# Minibinder variants against a Bdelloidea nucleotide kinase

The target is a nucleotide kinase from Bdelloidea.

Target sequence: MVDIIFIGGSPGSGKTSVCNLINQDKSWVLIDFGWLREFHLNREWSNTSDEEEHMSFENLIFILKNYHRYGYKNVLVNDLSDERLSQLSNYLSSDEFKYLIITLTVGNDDILKQRVLEPTRDSGFRNFERAIEVNRNIRQRELVRNEVQLDNTRMTVKETAEKVLEILEEFQKKL

Starting minibinder: GLKPYDPNNPNDPDLDPMALLVYLEPLADQYMEKAKKKKAAGDPSGARLEKRVKEFRAWLADWREFLEAQ

Here is the predicted structure of the unmutated complex.
Amino acid sequence: MVDIIFIGGSPGSGKTSVCNLINQDKSWVLIDFGWLREFHLNREWSNTSDEEEHMSFENLIFILKNYHRYGYKNVLVNDLSDERLSQLSNYLSSDEFKYLIITLTVGNDDILKQRVLEPTRDSGFRNFERAIEVNRNIRQRELVRNEVQLDNTRMTVKETAEKVLEILEEFQKKL
Amino acid sequence: GLKPYDPNNPNDPDLDPMALLVYLEPLADQYMEKAKKKKAAGDPSGARLEKRVKEFRAWLADWREFLEAQ
């Protein structure tokens, strides 16, 4: 069993759909970092500030530590900012927390563009140029501690979710 | 007493999880009202915001139920 599973990837990579499908079948806590980032504090701060993003990340860390104190396992975290993944070890010590990062990647820019522009997509984000840039940066950077990248270019949401669960099972065997 | 959540010091090791929950719940209500205003104005982002806020509120309710049972 792991404490936390982070699902990452660019807009249009399938993160939210995969998390929702897994959550339909599992009784795991699901936390969307977007909730913490998008829902403003009841104060004068702006959701567009770096300061508010940083506070939102600290809120996420506090919430994750709280679930850990109460013995929750397989806490599923959607949509943490890619640049925050390398910072997780500063806040979640490996002595106390076993976490896995699964980052979805798309190996074809045209396919990613089509996914971002899909009319039935739950997200309102349509900036495919930004999505392509983010996806390329993910594919080009070094792996983060405890990260597995999963190329889902030729996979359905269901196939991706099944592979995520397989990766998790393999990771748990090595603990 | 219960130490209030301070958004300027969110990593306080003495912070009770109920204090963070109490801080977040009114924000969810505020964003639900914003979503309803957007829908009434014909803004298509209103329905998406409402869906996301409902998910957030559901999580907060589950978390409250858990904390109160402890």

All structures and binding changes described here are computed predictions, not measurements.

## 1. L20->F

L20, in the binder's first helix, rests against target F62 and I63. L20->F leaves the design an equally good binder in the prediction. The ring keeps both partners and adds target N59, while binder W63 loses target I63. The patch seems to accept a larger hydrophobe without rewarding it, and the starting design remains the incumbent.

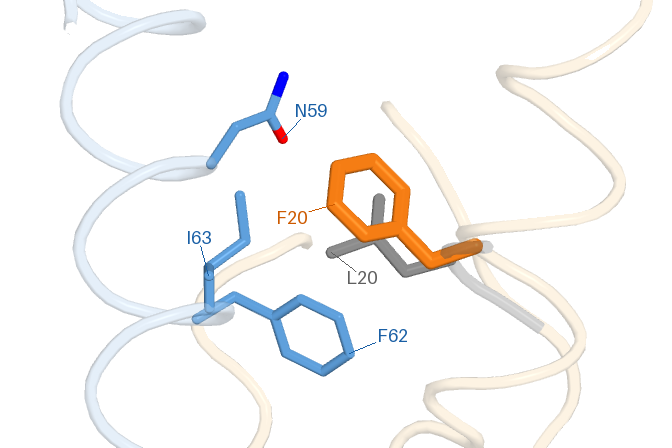
L20->F beside target N59, F62 and I63, with the old side chain gray, the new one orange and target residues blue. Only one of the repeated predictions is pictured each time, with dashes for its possible hydrogen bonds; the text follows the consensus of the predictions, so the two can differ.

## 2. Q30->E/Y31->F

In the first helix, Q30 only grazes target N42, and Y31 lies against target F39. Given both mutations, predicted binding rises. E30 forms a salt bridge with target R43, and F31 contacts target F39, R43, E44 and W45. Binder L49 gains target W45, while binder L27 loses target L41 and N42. Charge pairing and closer aromatic packing could each contribute, and the variant becomes the incumbent.

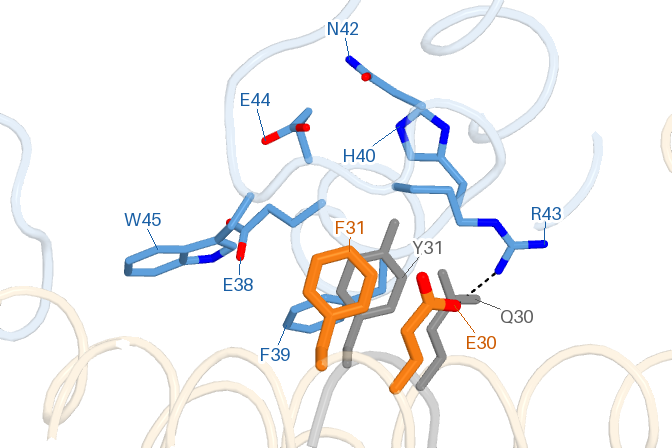
Q30->E/Y31->F near target F39, N42, R43, E44 and W45.

## 3. L27->N

L27, in the first helix, now touches target H40 and R43. Against the incumbent, the L27->N variant ranks far higher for predicted binding. N27 lies against target F39 and hydrogen-bonds to its backbone and to target R43. Binder W63 also gains a hydrogen bond to target N66. The amide probably satisfies polar groups on the target loop that leucine could only cover. The mutation is carried forward.

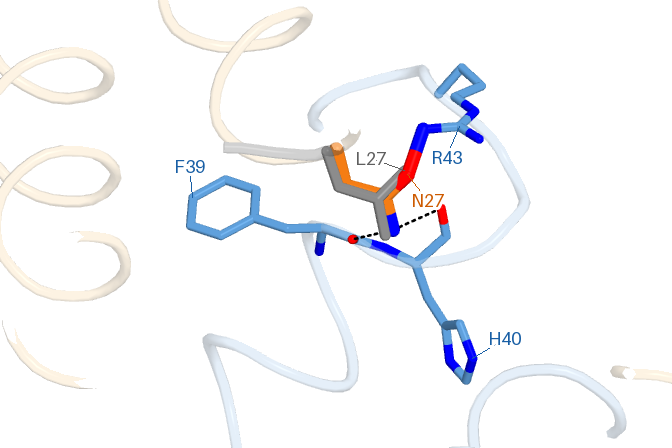
L27->N with target F39, H40 and R43.

## 4. D16->K/P26->E

Binder loop residue D16 brushes target F62, and P26 in the first helix has no persistent partner. Predicted affinity for D16->K/P26->E is greatly improved. The new side chains make only marginal contact, K16 with target F62 and E26 with target L41. However, binder L24 gains target L36, and binder E30 gains target L41 and a hydrogen bond to the target N42 backbone, while binder P10 loses target E58. Removing a mid-helix proline may let the helix seat better, though neither mutation is tested alone. This variant is the new incumbent.

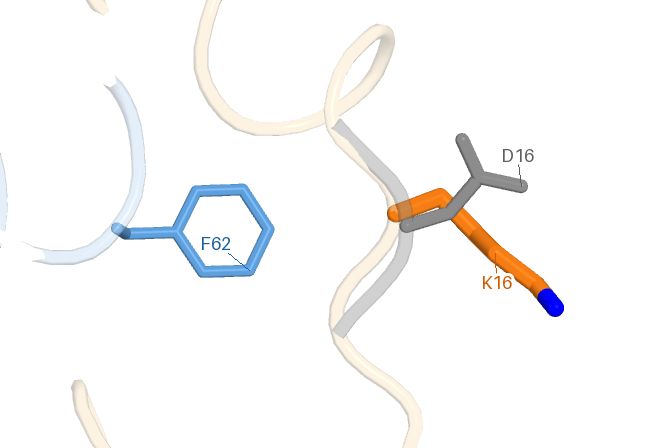
D16->K beside target F62.

## 5. L24->I/N27->V

In the first helix, L24 meets target L36, while N27 contacts target F39 and L41 and bonds to the F39 backbone. With L24->I/N27->V, the binder is predicted to hold the target far more loosely. I24 scarcely reaches target L36, and V27 touches target F39 and R43 without a hydrogen bond. Binder E30 and F31 also lose contacts with that loop. The missing amide is a plausible cause, although two β-branched residues may also suit the helix poorly. The incumbent stays.

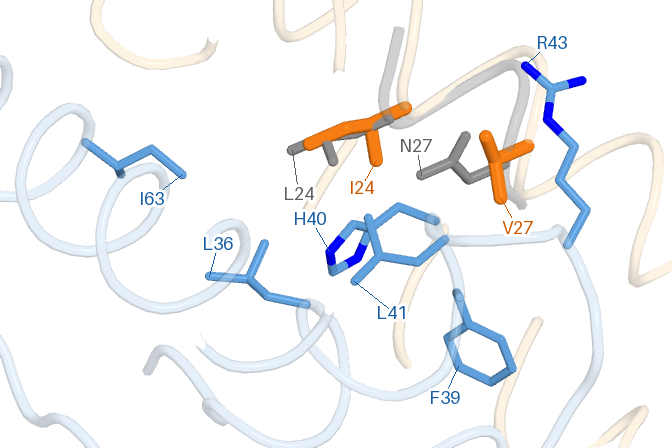
L24->I/N27->V with target L36, F39, L41 and R43.

## 6. K16->Q/L49->M

Loop residue K16 skims target F62, and L49 in the second helix contacts target F39 and W45. K16->Q/L49->M leaves predicted binding about as strong as before. Q16 stays peripheral, M49 keeps only target W45, and binder E26 settles against target L41. Neither a positive charge at 16 nor the contact from 49 to target F39 appears essential. The pair is not adopted.

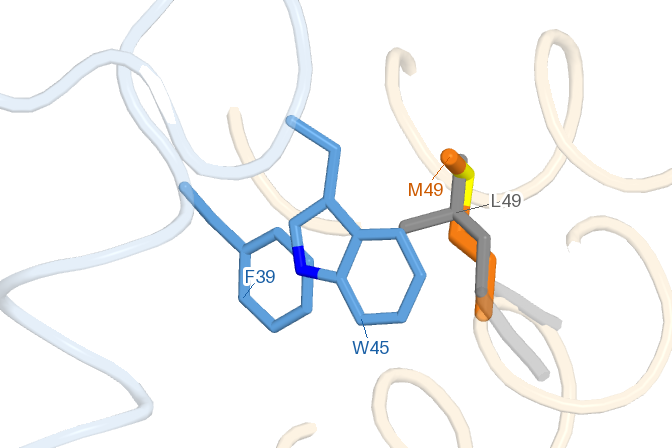
L49->M with target F39 and W45.

## 7. L20->P/F56->Y

L20 in the first helix covers target N59, F62 and I63, and F56 in the second lies against target W35 and F39. With these mutations, predicted binding drops sharply. No reliable bound arrangement emerges, so new contacts cannot be assigned. Proline may distort the helix, and the tyrosine hydroxyl may fit badly in a nonpolar site. Either could be responsible, and both are discarded.

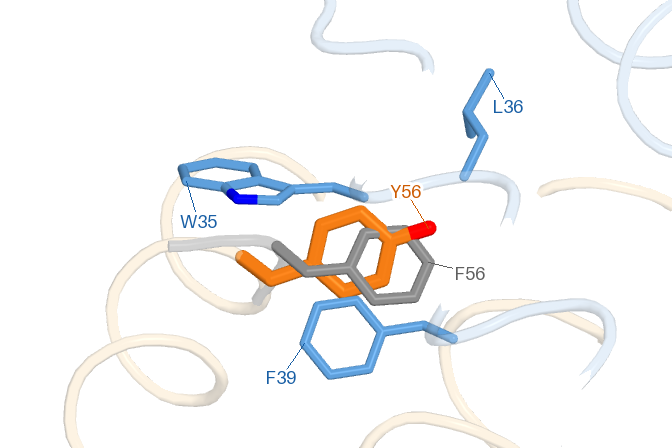
F56->Y at target W35, L36 and F39.

## 8. L49->S/V53->A

Both second-helix residues touch target F39, and L49 also reaches target W45. The L49->S/V53->A variant ranks far below the incumbent for predicted binding. S49 has no lasting contact, although A53 still meets target F39. Binder Y23, E30 and F31 lose contacts with the same loop, while binder P7 and R48 gain some elsewhere. Shrinking two neighboring side chains together probably leaves target F39 poorly enclosed. The incumbent is retained.

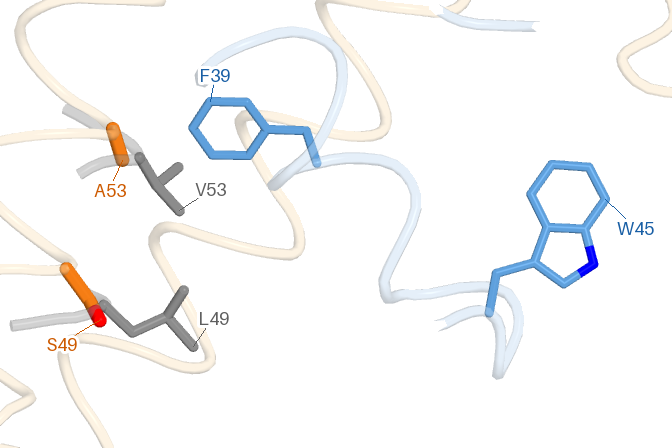
L49->S/V53->A with target F39 and W45.

## 9. F31->D/F56->R

F31 in the first helix contacts target F39, H40, E44 and W45, and F56 in the second contacts target W35 and F39. Predicted affinity for F31->D/F56->R is severely compromised. The complex cannot be modelled with confidence. Replacing both rings with charged groups likely dismantles the nonpolar surface around target F39, though their shares cannot be separated. Neither mutation is kept.

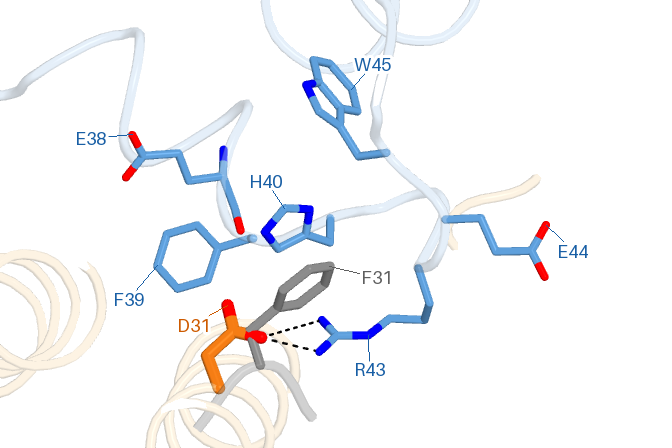
F31->D near target F39, H40, E44 and W45.

## 10. P7->T/E30->K

Binder loop residue P7 lightly touches target M55, while E30 in the first helix rests on target L41 and bonds to the target N42 backbone. This variant is predicted to bind much more loosely than the incumbent. T7 makes no consistent contact, and K30 keeps target L41 but loses the hydrogen bond. Lysine may be unfavorable near target R43, and losing proline may loosen the binder's loop. The variant is set aside.

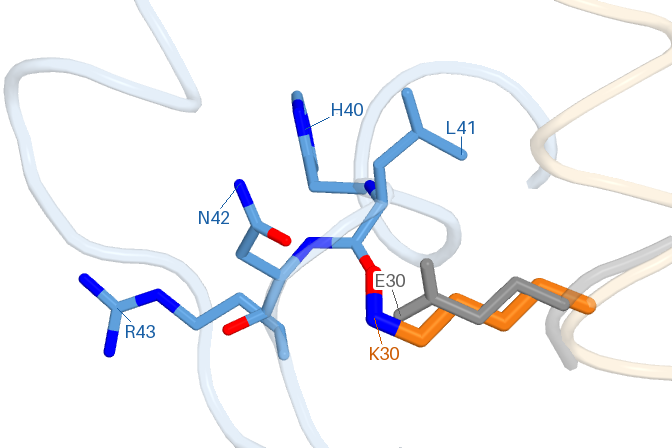
E30->K with target L41, N42 and R43.

## 11. L15->V/W63->I

Loop residue L15 sits against target F62. W63, in the second helix, contacts target I63 and Y67 and hydrogen-bonds to target N66. L15->V/W63->I yields a far weaker predicted binder. The smaller side chains only graze the target, position 15 at F62 and position 63 at Y67. Binder W59 gains target L36 but loses its hydrogen bond to target Y67. The replacements seem too short to cover this target helix, and the incumbent stands.

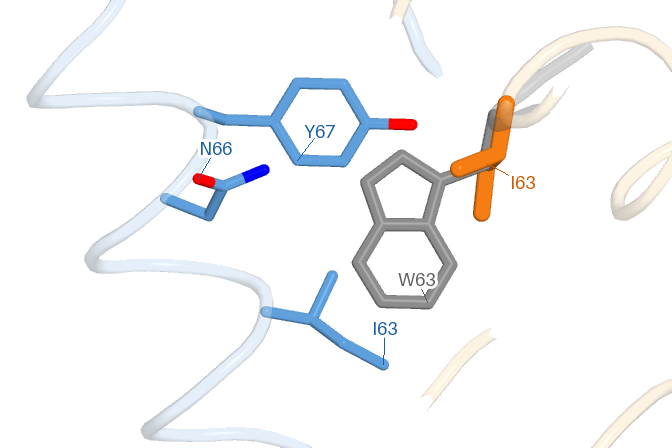
W63->I facing target I63, N66 and Y67.

## 12. K16->R

K16, in the binder's loop, has only glancing contact with target F62. Given K16->R, predicted binding falls steeply. R16 is just as peripheral, but binder Y5 loses its hydrogen bond to target N59 and binder L15 loses target F62. Since glutamine was tolerated here alongside L49->M, the bulkier guanidinium group may be displacing the loop. Lysine is retained.

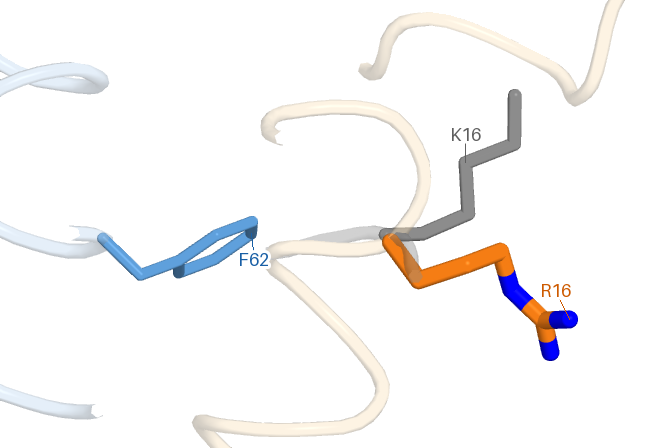
K16->R beside target F62.

## 13. L49->N/F66->M

In the second helix, L49 contacts target F39 and W45, and F66 contacts target Y67, Y70 and Y72. The L49->N/F66->M variant ranks about level with the incumbent for predicted binding. M66 keeps all three tyrosines, so a flexible hydrophobe appears sufficient. N49 has no stable partner, binder Y23 loses target L41, and binder E30 loses its backbone bond. This tolerance suggests that V53->A contributed to the drop in variant 8, and that the lost E30 bond alone does not explain variant 10. The incumbent is unchanged.

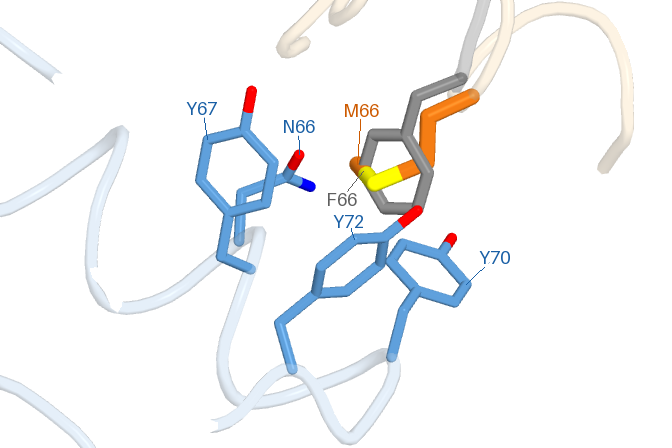
F66->M with target Y67, Y70 and Y72.

## 14. K51->Y

K51, in the second helix, forms a salt bridge with target D122. Predicted affinity for K51->Y is essentially unaltered. Y51 makes no sustained contact, which suggests that this salt bridge contributes little, perhaps because water competes for both charges. The mutation is not carried forward.

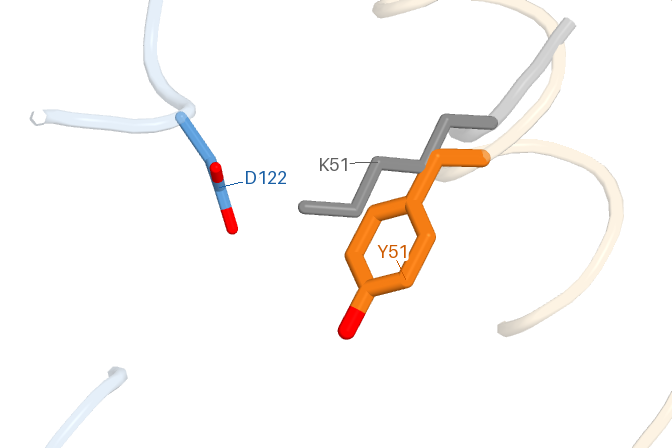
K51->Y near target D122.

## 15. K34->R

K34, in the first helix, just reaches target R43 and E44. With K34->R, the binder is predicted to bind much as the incumbent does. R34 hydrogen-bonds to the backbone of target L41 and R43, and binder P10 and R52 gain contacts. Meanwhile, binder Y23, N27 and E30 each lose an interaction with the target loop. The gains and losses may cancel, and K34 stays.

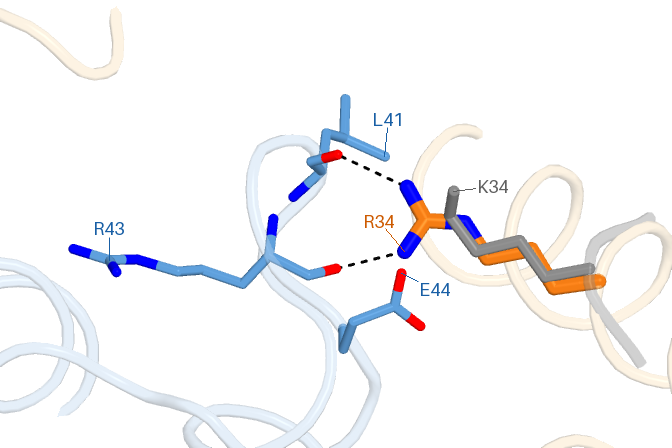
K34->R with target L41, R43 and E44.

## 16. F31->H

F31, in the first helix, lies among target F39, H40, E44 and W45. F31->H leaves a weaker binder in the prediction. H31 keeps only target F39, binder L49 loses target W45, and binder E30 loses its backbone bond. The smaller, more polar ring probably fills this site less well, so F31 is kept.

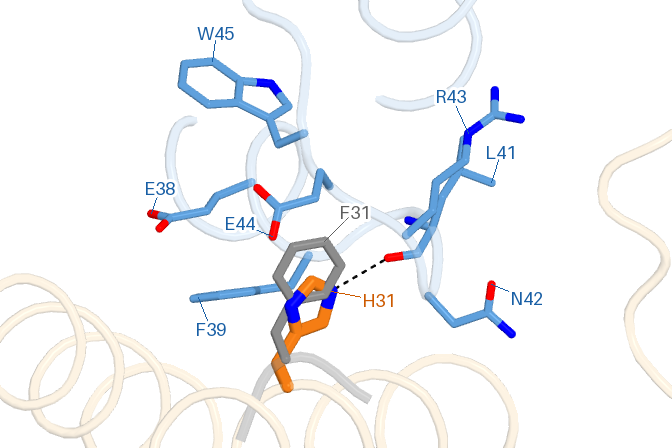
F31->H with target F39, E44 and W45.

## Final design and target preferences

The best design is variant 4, which carries D16->K/P26->E/L27->N/Q30->E/Y31->F and is predicted to bind far better than the starting design, with a confidently modelled interface.

Final sequence: GLKPYDPNNPNDPDLKPMALLVYLEENADEFMEKAKKKKAAGDPSGARLEKRVKEFRAWLADWREFLEAQ

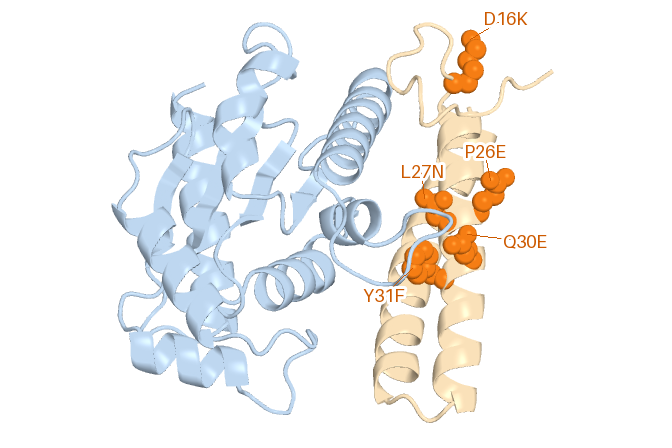
The final complex, with the target pale blue, the binder pale orange and side chains that differ from the start as orange spheres.

The predictions favor a nonpolar surface around target W35, F39 and W45, supplied by binder F31, V53 and F56. Along the target's 39–43 loop, they favor a hydrogen-bonding amide at binder position 27, the clearest single gain. Glutamate at 30 and a proline-free first helix also feature, though each arrives with a second mutation. The target helix bearing F62, I63 and Y67 appears to need full-sized hydrophobes, provided by binder L15, L20, W59 and W63. Binder position 20 accepts phenylalanine and position 66 methionine, while 34, 49 and 51 show some latitude.

Among single mutations, the predictions disfavor arginine at binder position 16 and histidine at 31. On the less certain evidence of paired mutations, they also disfavor charges at 31 and 56, lysine at 30, valine at 27, proline at 20 and smaller side chains at 15, 53 and 63.